The target is the Fe-S cluster assembly protein HesB from Actinomycetes.

Target sequence: MLVLTQAAAEVVKSVTSAPQLPQAAGLRISSSVAGPEDASSLQVEAVPGPDAEDQVLEAAGARVFVAPQAARYLDDKILDAQVDETGNARFSLGVQEPGEV

Starting nanobody (VHH), numbered sequentially along the chain: QLQLVESGGGLVQAGGSMRLSCAASGSSSNYIDGWHRQAPGKQRELVAAILDDYTQYDDSVKGRFTISRDNTKNTVYLQMNSLKVEDTAVYYCARLSFSGLEINNYWGQGTQVTVSS

Modelled complex:
Amino acid sequence: MLVLTQAAAEVVKSVTSAPQLPQAAGLRISSSVAGPEDASSLQVEAVPGPDAEDQVLEAAGARVFVAPQAARYLDDKILDAQVDETGNARFSLGVQEPGEV
Amino acid sequence: QLQLVESGGGLVQAGGSMRLSCAASGSSSNYIDGWHRQAPGKQRELVAAILDDYTQYDDSVKGRFTISRDNTKNTVYLQMNSLKVEDTAVYYCARLSFSGLEINNYWGQGTQVTVSS
């Protein structure tokens, strides 16, 4: 399943809290194509709640919804974010390292 | 590049009403609009926000202010009723626009609202 860095979680919380959205609100990640093979078709948006078939993730107070079309691609990814000096945010995706025991 | 232009500010007597408009000059497919204000010597604060049909208000303006949006004109409004001297501030409209994996903040230049007693 998709994992968020602390930076990504903070951006998600910031976007869904200012302006103050409903408590069920979160950031939805979707794809413009079925079965994406890279991040170029992905889209984030703030939504008041998940769609019925979305995967729901909660991490550190951040709520993220993964649309069914994007779920397989994102399953092994880490979502990171960087915020520039003007307050604009950009998400990026890395690959999770396989679990080490 | 998206631009936001506020209008409708000015001088009004306490208890009066005023409507602010914010016209956006560009297209956005997903966005959250809001109104913020900054009184002299204070931090900018969120006044109202709108996502689709969901609205949110600061407690100090609930019941007096109404945010609304006209998508055919790409314009967001703030209807301000029962104005108080404490509402005196520069009012800014703002838009969070979502495109791909990016979230961009856009701000207008601000419009002065002065409420006289």
């Amino acid at each position: 399943m998709l994992v968020l860095t602390q930076a990504a979680a903070e951006v998600v919380k910031s976007v869904t809290s200012a302006p103050q959205l409903p408590q069920a609100a979160g950031l939805r990640i979707s794809s413009s194509v079925a079965g994406p093979e890279d991040a170029s078709s992905l889209q984030v948006e703030a939504v008041p709640g998940p769609d019925a078939e979305d995967q729901v993730l909660e991490a550190a107070g951040a709520r993220v919804f993964v649309a069914p079309q994007a779920a397989r691609y994102l399953d092994d990814k880490i979502l990171d974010a960087q915020v520039d000096e003007t307050g604009n945010a950009r998400f990026s995706l890395g690959v999770q390292e396989p679990g080490e025991v | 590049q998206l631009q936001l232009v506020e209008s409708g500010g000015g001088l009004v007597q306490a208890g009066g009403s005023m409507r602010l408009s914010c016209a956006a000059s560009g297209s956005s497919s997903n966005y959250i609009d809001g109104w913020h204000r900054q009184a002299p010597g204070k931090q900018r604060e969120l006044v109202a926000a709108i996502l689709d049909d969901y609205t949110q208000y600061d407690d100090s303006v609930k019941g007096r202010f109404t945010i609304s949006r006209d998508n055919t004109k790409n314009t967001v409004y703030l209807q301000m009723n029962s104005l108080k001297v404490e509402d005196t501030a520069v009012y800014y409209c703002a838009r969070l626009s979502f495109s791909g994996l990016e979230i961009n903040n856009y701000w207008g230049q601000g419009t002065q609202v002065t409420v006289s007693s």

All structures and binding outcomes here are computational predictions, and none has been measured.

## Variant 1: N30H/I103R/N105T

N30H/I103R/N105T is expected to reduce affinity sharply relative to the starting design. Beforehand, the binder's CDR1 residue N30 rests against target E45. In CDR3, I103 contacts target V15 and F91 and pairs its backbone with target A89, while the N105 backbone hydrogen-bonds to target N88.

The variant cannot be placed reliably on the target, so its contacts are unknown. Putting a charged arginine against a nonpolar patch is a plausible cause, but the substitutions are not tested separately. The starting design remains the running best.

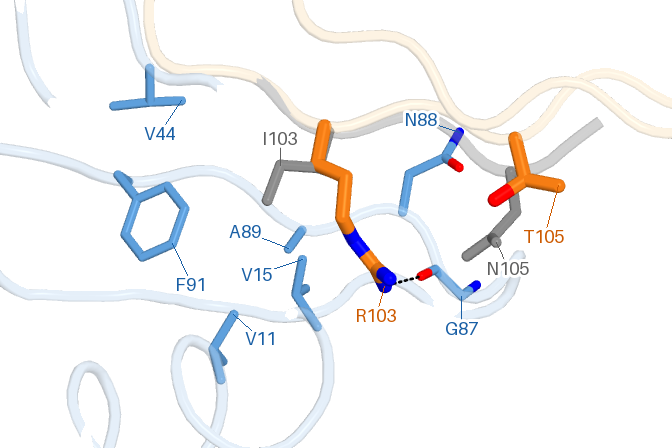
I103R and N105T near target V15, N88, A89 and F91, with old side chains in gray, new ones in orange and target residues in blue. Only one of the repeated predictions is pictured each time, with dashes for its possible hydrogen bonds; some don't hold up in repeat predictions, and the text doesn't count them.

## Variant 2: G100A

G100A in CDR3 leaves predicted affinity about the same and is not kept. Alanine retains glycine's backbone pairing with V44 on a target strand but loses the backbone hydrogen bond to target Q43. The position seems to have room for a methyl group, and the Q43 bond appears dispensable.

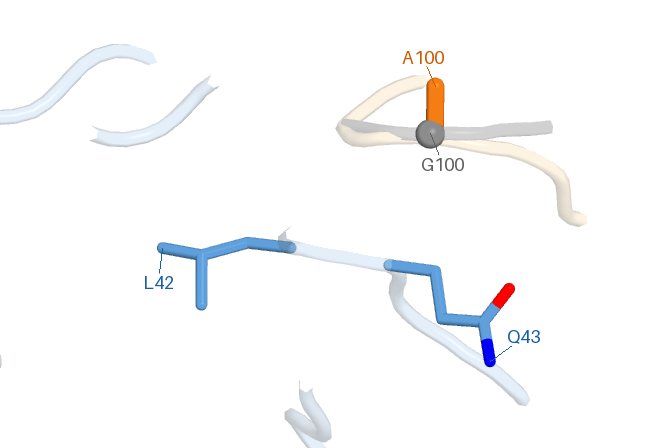
G100A beside target L42 and Q43.

## Variant 3: Q56G

The calculation favors Q56G in CDR2. Glutamine lies against Q20 in a target loop, whereas glycine only grazes target P19 and Q20. Binder A49 now meets Q20, while binder I32 and I103 lose contact with target P19 and V15, respectively. Removing a long side chain may let the loop settle more comfortably against the nanobody. This variant becomes the running best.

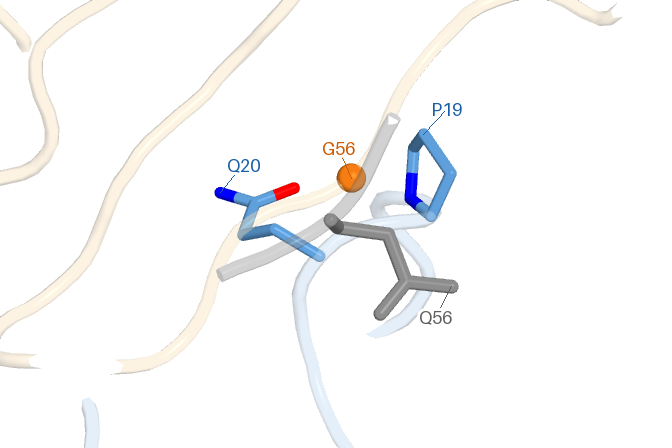
Q56G beside target P19 and Q20.

## Variant 4: L51V

L51V in CDR2 is computed to be unfavorable and is dropped. Leucine spans target L21 and A46, but the shorter valine reaches only L21. Binder N30 also loses a hydrogen bond to the target A46 backbone, and binder F98 parts from target L27, although binder I103 regains target V15. Leucine's reach probably helps fill the nonpolar space between the target's loop and strand.

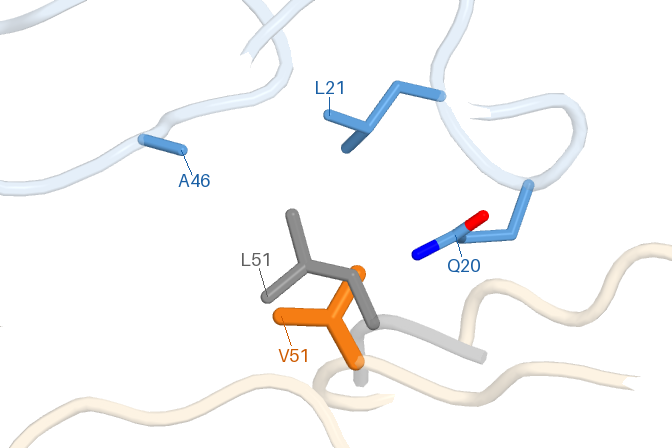
L51V among target Q20, L21 and A46.

## Variant 5: I32E

By the score, I32E in CDR1 is level with the running best. Isoleucine has only glancing contact with target V15, Q20 and A46, while glutamate hydrogen-bonds to Q20. Binder I103 gains target V15, but binder F98 loses target V15 and L27, and binder N30 loses its bond to the target A46 backbone. These gains and losses may cancel, and I32 stays.

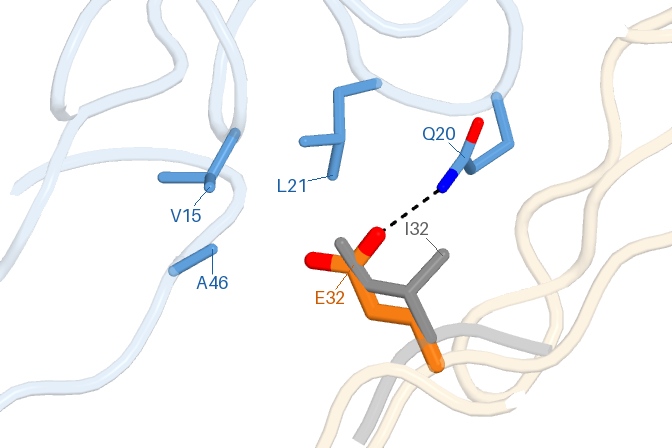
I32E with target V15, Q20, L21 and A46.

## Variant 6: G56T

G56T is computed to be neutral and is not adopted. Where glycine makes little contact, threonine sits against target P19 and Q20 and hydrogen-bonds to Q20. Binder I103 recovers target V15, while binder A49 loses target Q20. A compact polar side chain appears acceptable here, though its added contacts bring no net predicted gain.

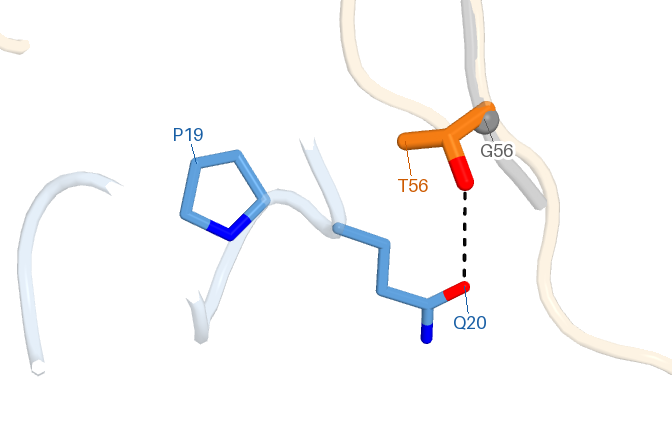
G56T next to target P19 and Q20.

## Variant 7: I32L/G56K/N105V

I32L/G56K/N105V is inferior by the score, so the running best stands. Two marginal positions become more engaged, with binder L32 meeting target L21 and binder K56 lying along target P19 and Q20. Binder V105 keeps the backbone bond to target N88 but lacks the amide with which asparagine bonds to the target G87 backbone.

Elsewhere, binder L46 and L51 gain target Q20 and V47, respectively, while binder F98 loses target L27 and binder G100 loses its bond to target Q43. The long lysine or the missing amide could be costly, but neither is isolated.

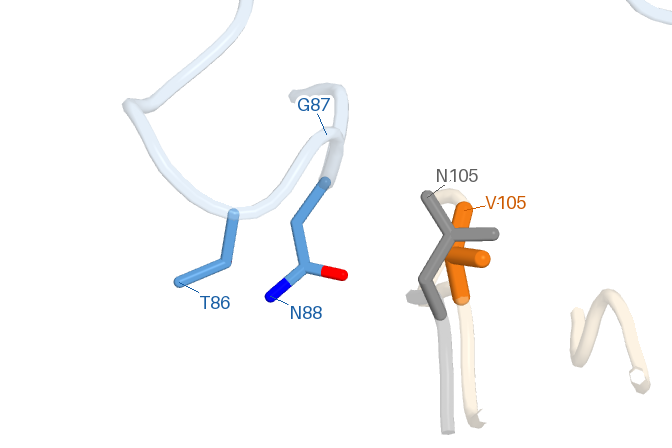
N105V near target T86, G87 and N88.

## Variant 8: Y54V

Little change in affinity is expected from Y54V in CDR2. Like tyrosine, valine contacts target P22 and P48. Binder L51 extends its contacts to target V47 and P48, and binder A49 loses target Q20. A smaller nonpolar group seems sufficient against these prolines, but with no predicted advantage, Y54 is retained.

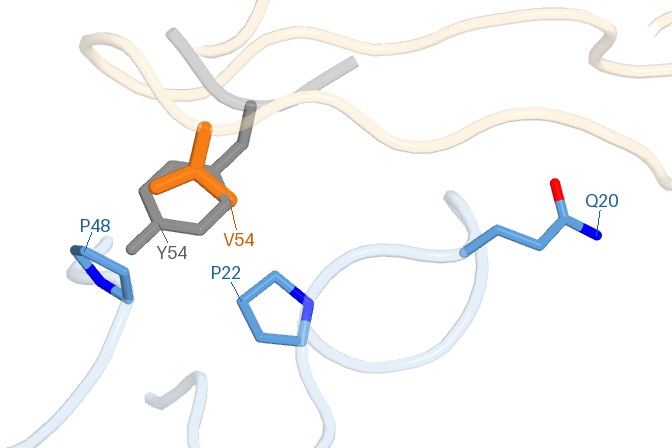
Y54V with target Q20, P22 and P48.

## Variant 9: G56E

G56E is disfavored by the calculation and is discarded. Glutamate engages target P19 and Q20 more fully than glycine and hydrogen-bonds to the Q20 backbone. Binder I32 and Y54 gain target P19 and L21, respectively, but binder A49 loses target Q20 and binder N105 loses its bond to target G87.

Since glutamine also trails glycine while threonine matches it, length may be the problem. Removing water from the carboxylate could add a further cost.

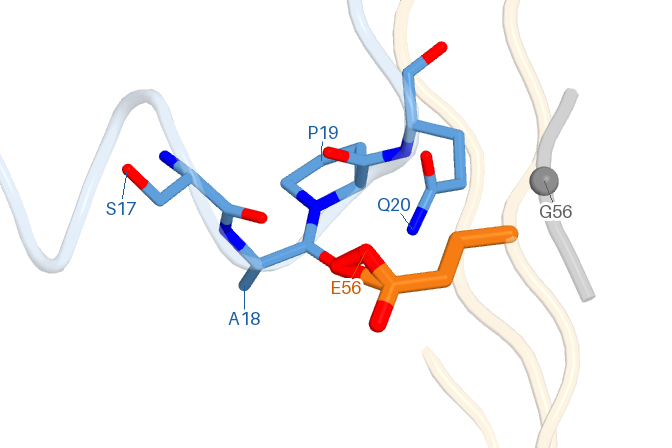
G56E alongside target S17, A18, P19 and Q20.

## Variant 10: S29I/G56Q/S99R

S29I/G56Q/S99R is expected to reduce affinity and is not carried forward. Binder position 29 in CDR1 has no persistent target contact with either residue, and position 99 in CDR3 only brushes target Q43 in both forms. The restored Q56 contacts target P19 and Q20 and bonds to the Q20 backbone, while binder Y54 gains target L21 and binder I103 gains target V15.

G56Q reverses the favorable substitution of variant 3, making it a likely contributor, although effects from the other two cannot be excluded.

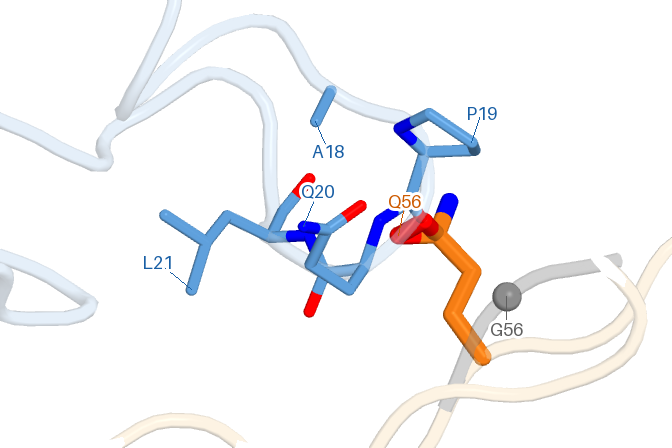
G56Q alongside target A18, P19, Q20 and L21.

## Variant 11: L51P

The calculation disfavors L51P. Leucine's contacts with target L21 and A46 disappear, and proline makes no lasting ones of its own. As with valine, binder N30 loses its bond to target A46 and binder F98 loses target L27. New contacts from binder Y54 to target L21 and binder I103 to target V15 apparently do not compensate. Proline lacks leucine's reach and may also strain the backbone, so L51 stays.

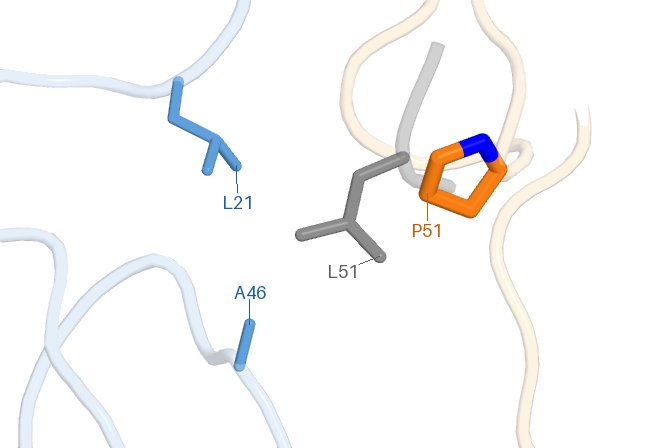
L51P facing target L21 and A46.

## Variant 12: A49S

A49S in CDR2 makes no appreciable difference to predicted affinity and is not kept. Serine preserves alanine's contact with target Q20 and adds a hydrogen bond to it. That bond may simply replace one that the groups would otherwise make with water.

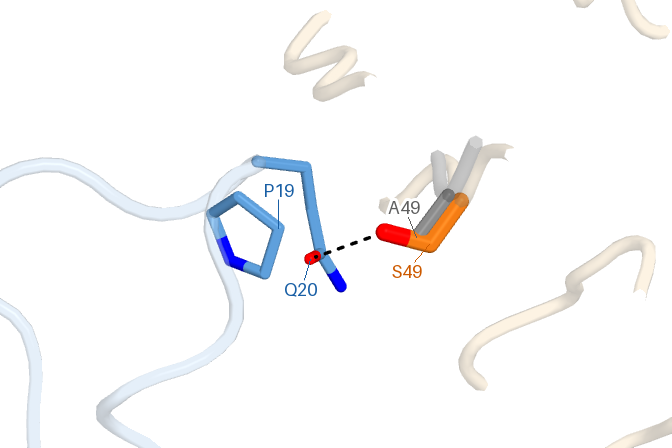
A49S near target P19 and Q20.

## Variant 13: E102D

E102D in CDR3 is expected to enhance affinity. Both acids lie against target R90 and form a salt bridge with it. Elsewhere, binder I32 gains target L21, and the binder's framework residue L46 gains contact and a backbone hydrogen bond with target Q20. Binder A49, Y54 and N105 lose their interactions with target Q20, P48 and G87, respectively.

Aspartate is one methylene shorter and may hold the charge pair with less flexibility or subtly reseat the nanobody, though the contacts do not settle the cause. The running best is now Q56G/E102D.

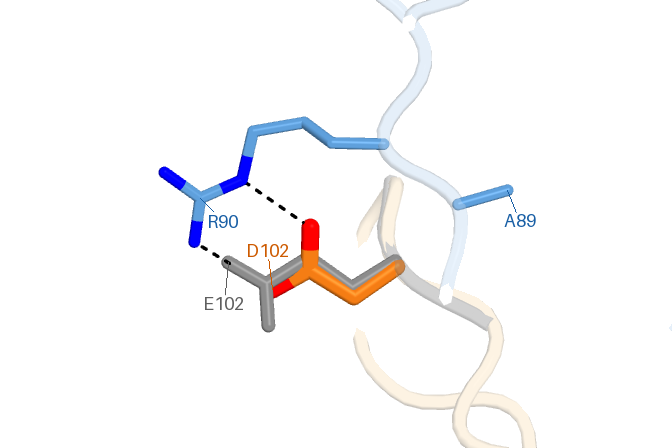
E102D beside target A89 and R90.

## Variant 14: Y31K/D52G/G100N

Y31K/D52G/G100N is superior by the score. Binder position 31 in CDR1 has no stable target contact before or after, and G52 in CDR2 gives up aspartate's faint contact with target P48. Binder N100 keeps glycine's backbone pairing with target V44. Elsewhere, binder D58 gains a hydrogen bond to target Q20, and binder I32 loses target L21.

The contacts at the substituted positions do not explain the gain, and no single substitution can be credited. All three join the running best.

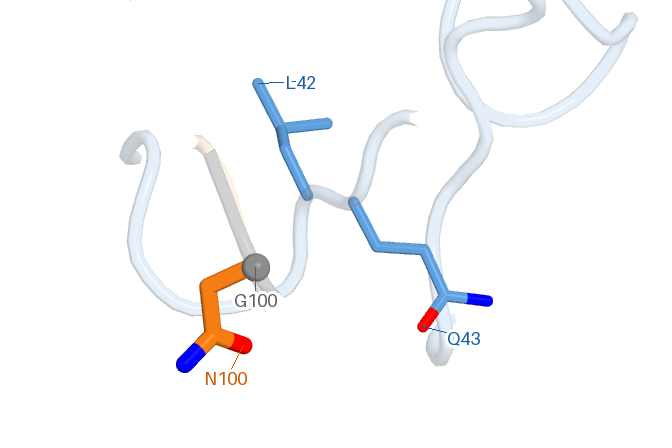
G100N beside target L42 and Q43.

## Variant 15: Y57S

The calculation is indifferent to Y57S in CDR2. Tyrosine and serine both merely skim target Q20, which suggests that this side chain contributes little to the interface. Y57 is retained.

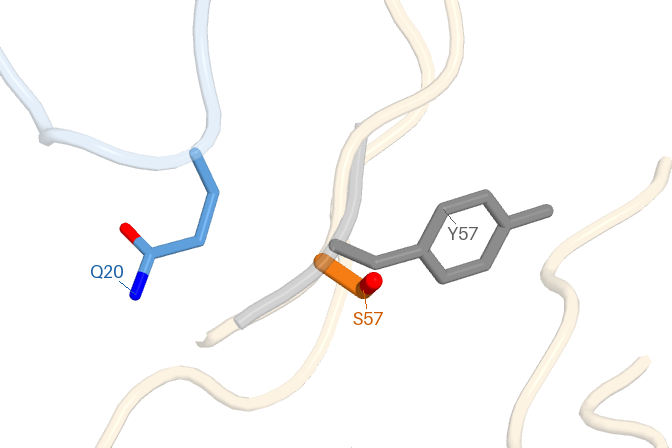
Y57S near target Q20.

## Variant 16: A49M/Y54W/N100I

A49M/Y54W/N100I is computed to be strongly unfavorable. Binder M49 presses against target Q20 and L21, where alanine only grazes L21. Binder W54 retains tyrosine's contacts with target L21 and P22 and its hydrogen bond to the Q20 backbone. Binder I100 still pairs with target V44, but neighboring L101 loses target L42.

Extra bulk may crowd the target loop, or the branched isoleucine may disturb CDR3, yet the largely preserved contacts do not explain so large a drop. None of the three is kept.

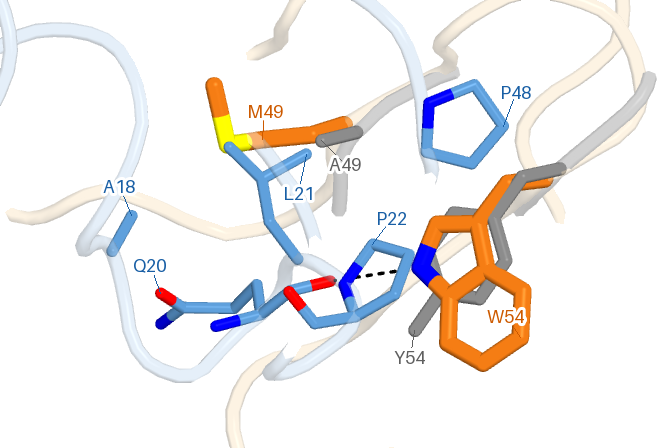
Y54W and A49M around target Q20, L21, P22 and P48.

## Final design and target preferences

The overall best design is Y31K/D52G/Q56G/G100N/E102D. It is far superior to the starting design by the score, and its interface is predicted with confidence.

Final sequence: QLQLVESGGGLVQAGGSMRLSCAASGSSSNKIDGWHRQAPGKQRELVAAILGDYTGYDDSVKGRFTISRDNTKNTVYLQMNSLKVEDTAVYYCARLSFSNLDINNYWGQGTQVTVSS

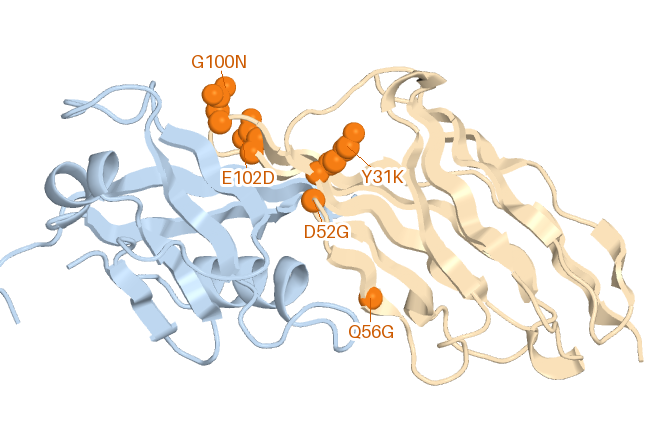
The whole final complex, with the target in pale blue, the binder in pale orange and side chains that differ from the start as orange spheres.

The predictions favor a CDR3 that hydrogen-bonds to the target's strands through its backbone and covers their nonpolar side chains. Binder N100, L101 and I103 pair with target V44, F91 and A89, respectively, while N104 and N105 engage target N88. The aromatic F98 covers target L27 and V44 through A46, the aliphatic L101 meets target L42 and F91, and I103 meets target V15 and F91. Opposite target R90, aspartate is preferred to glutamate at binder position 102.

Around the target's Q20 loop, the calculation favors leucine at binder position 51, bridging target L21 and A46 through P48, and a small residue at 56, either glycine or threonine. Binder position 54 supplies a nonpolar surface for target P22, with tyrosine and valine comparable where tested. The binder's L46 backbone and D58 provide hydrogen bonds to target Q20.

The predictions argue against valine or proline at binder position 51 and long polar side chains at 56. Less certainly, because the evidence comes from combined substitutions, they discourage a charge at 103 and added bulk at 49 and 54 together with isoleucine at 100. An extra hydrogen bond to target Q20 is not by itself enough to improve predicted affinity.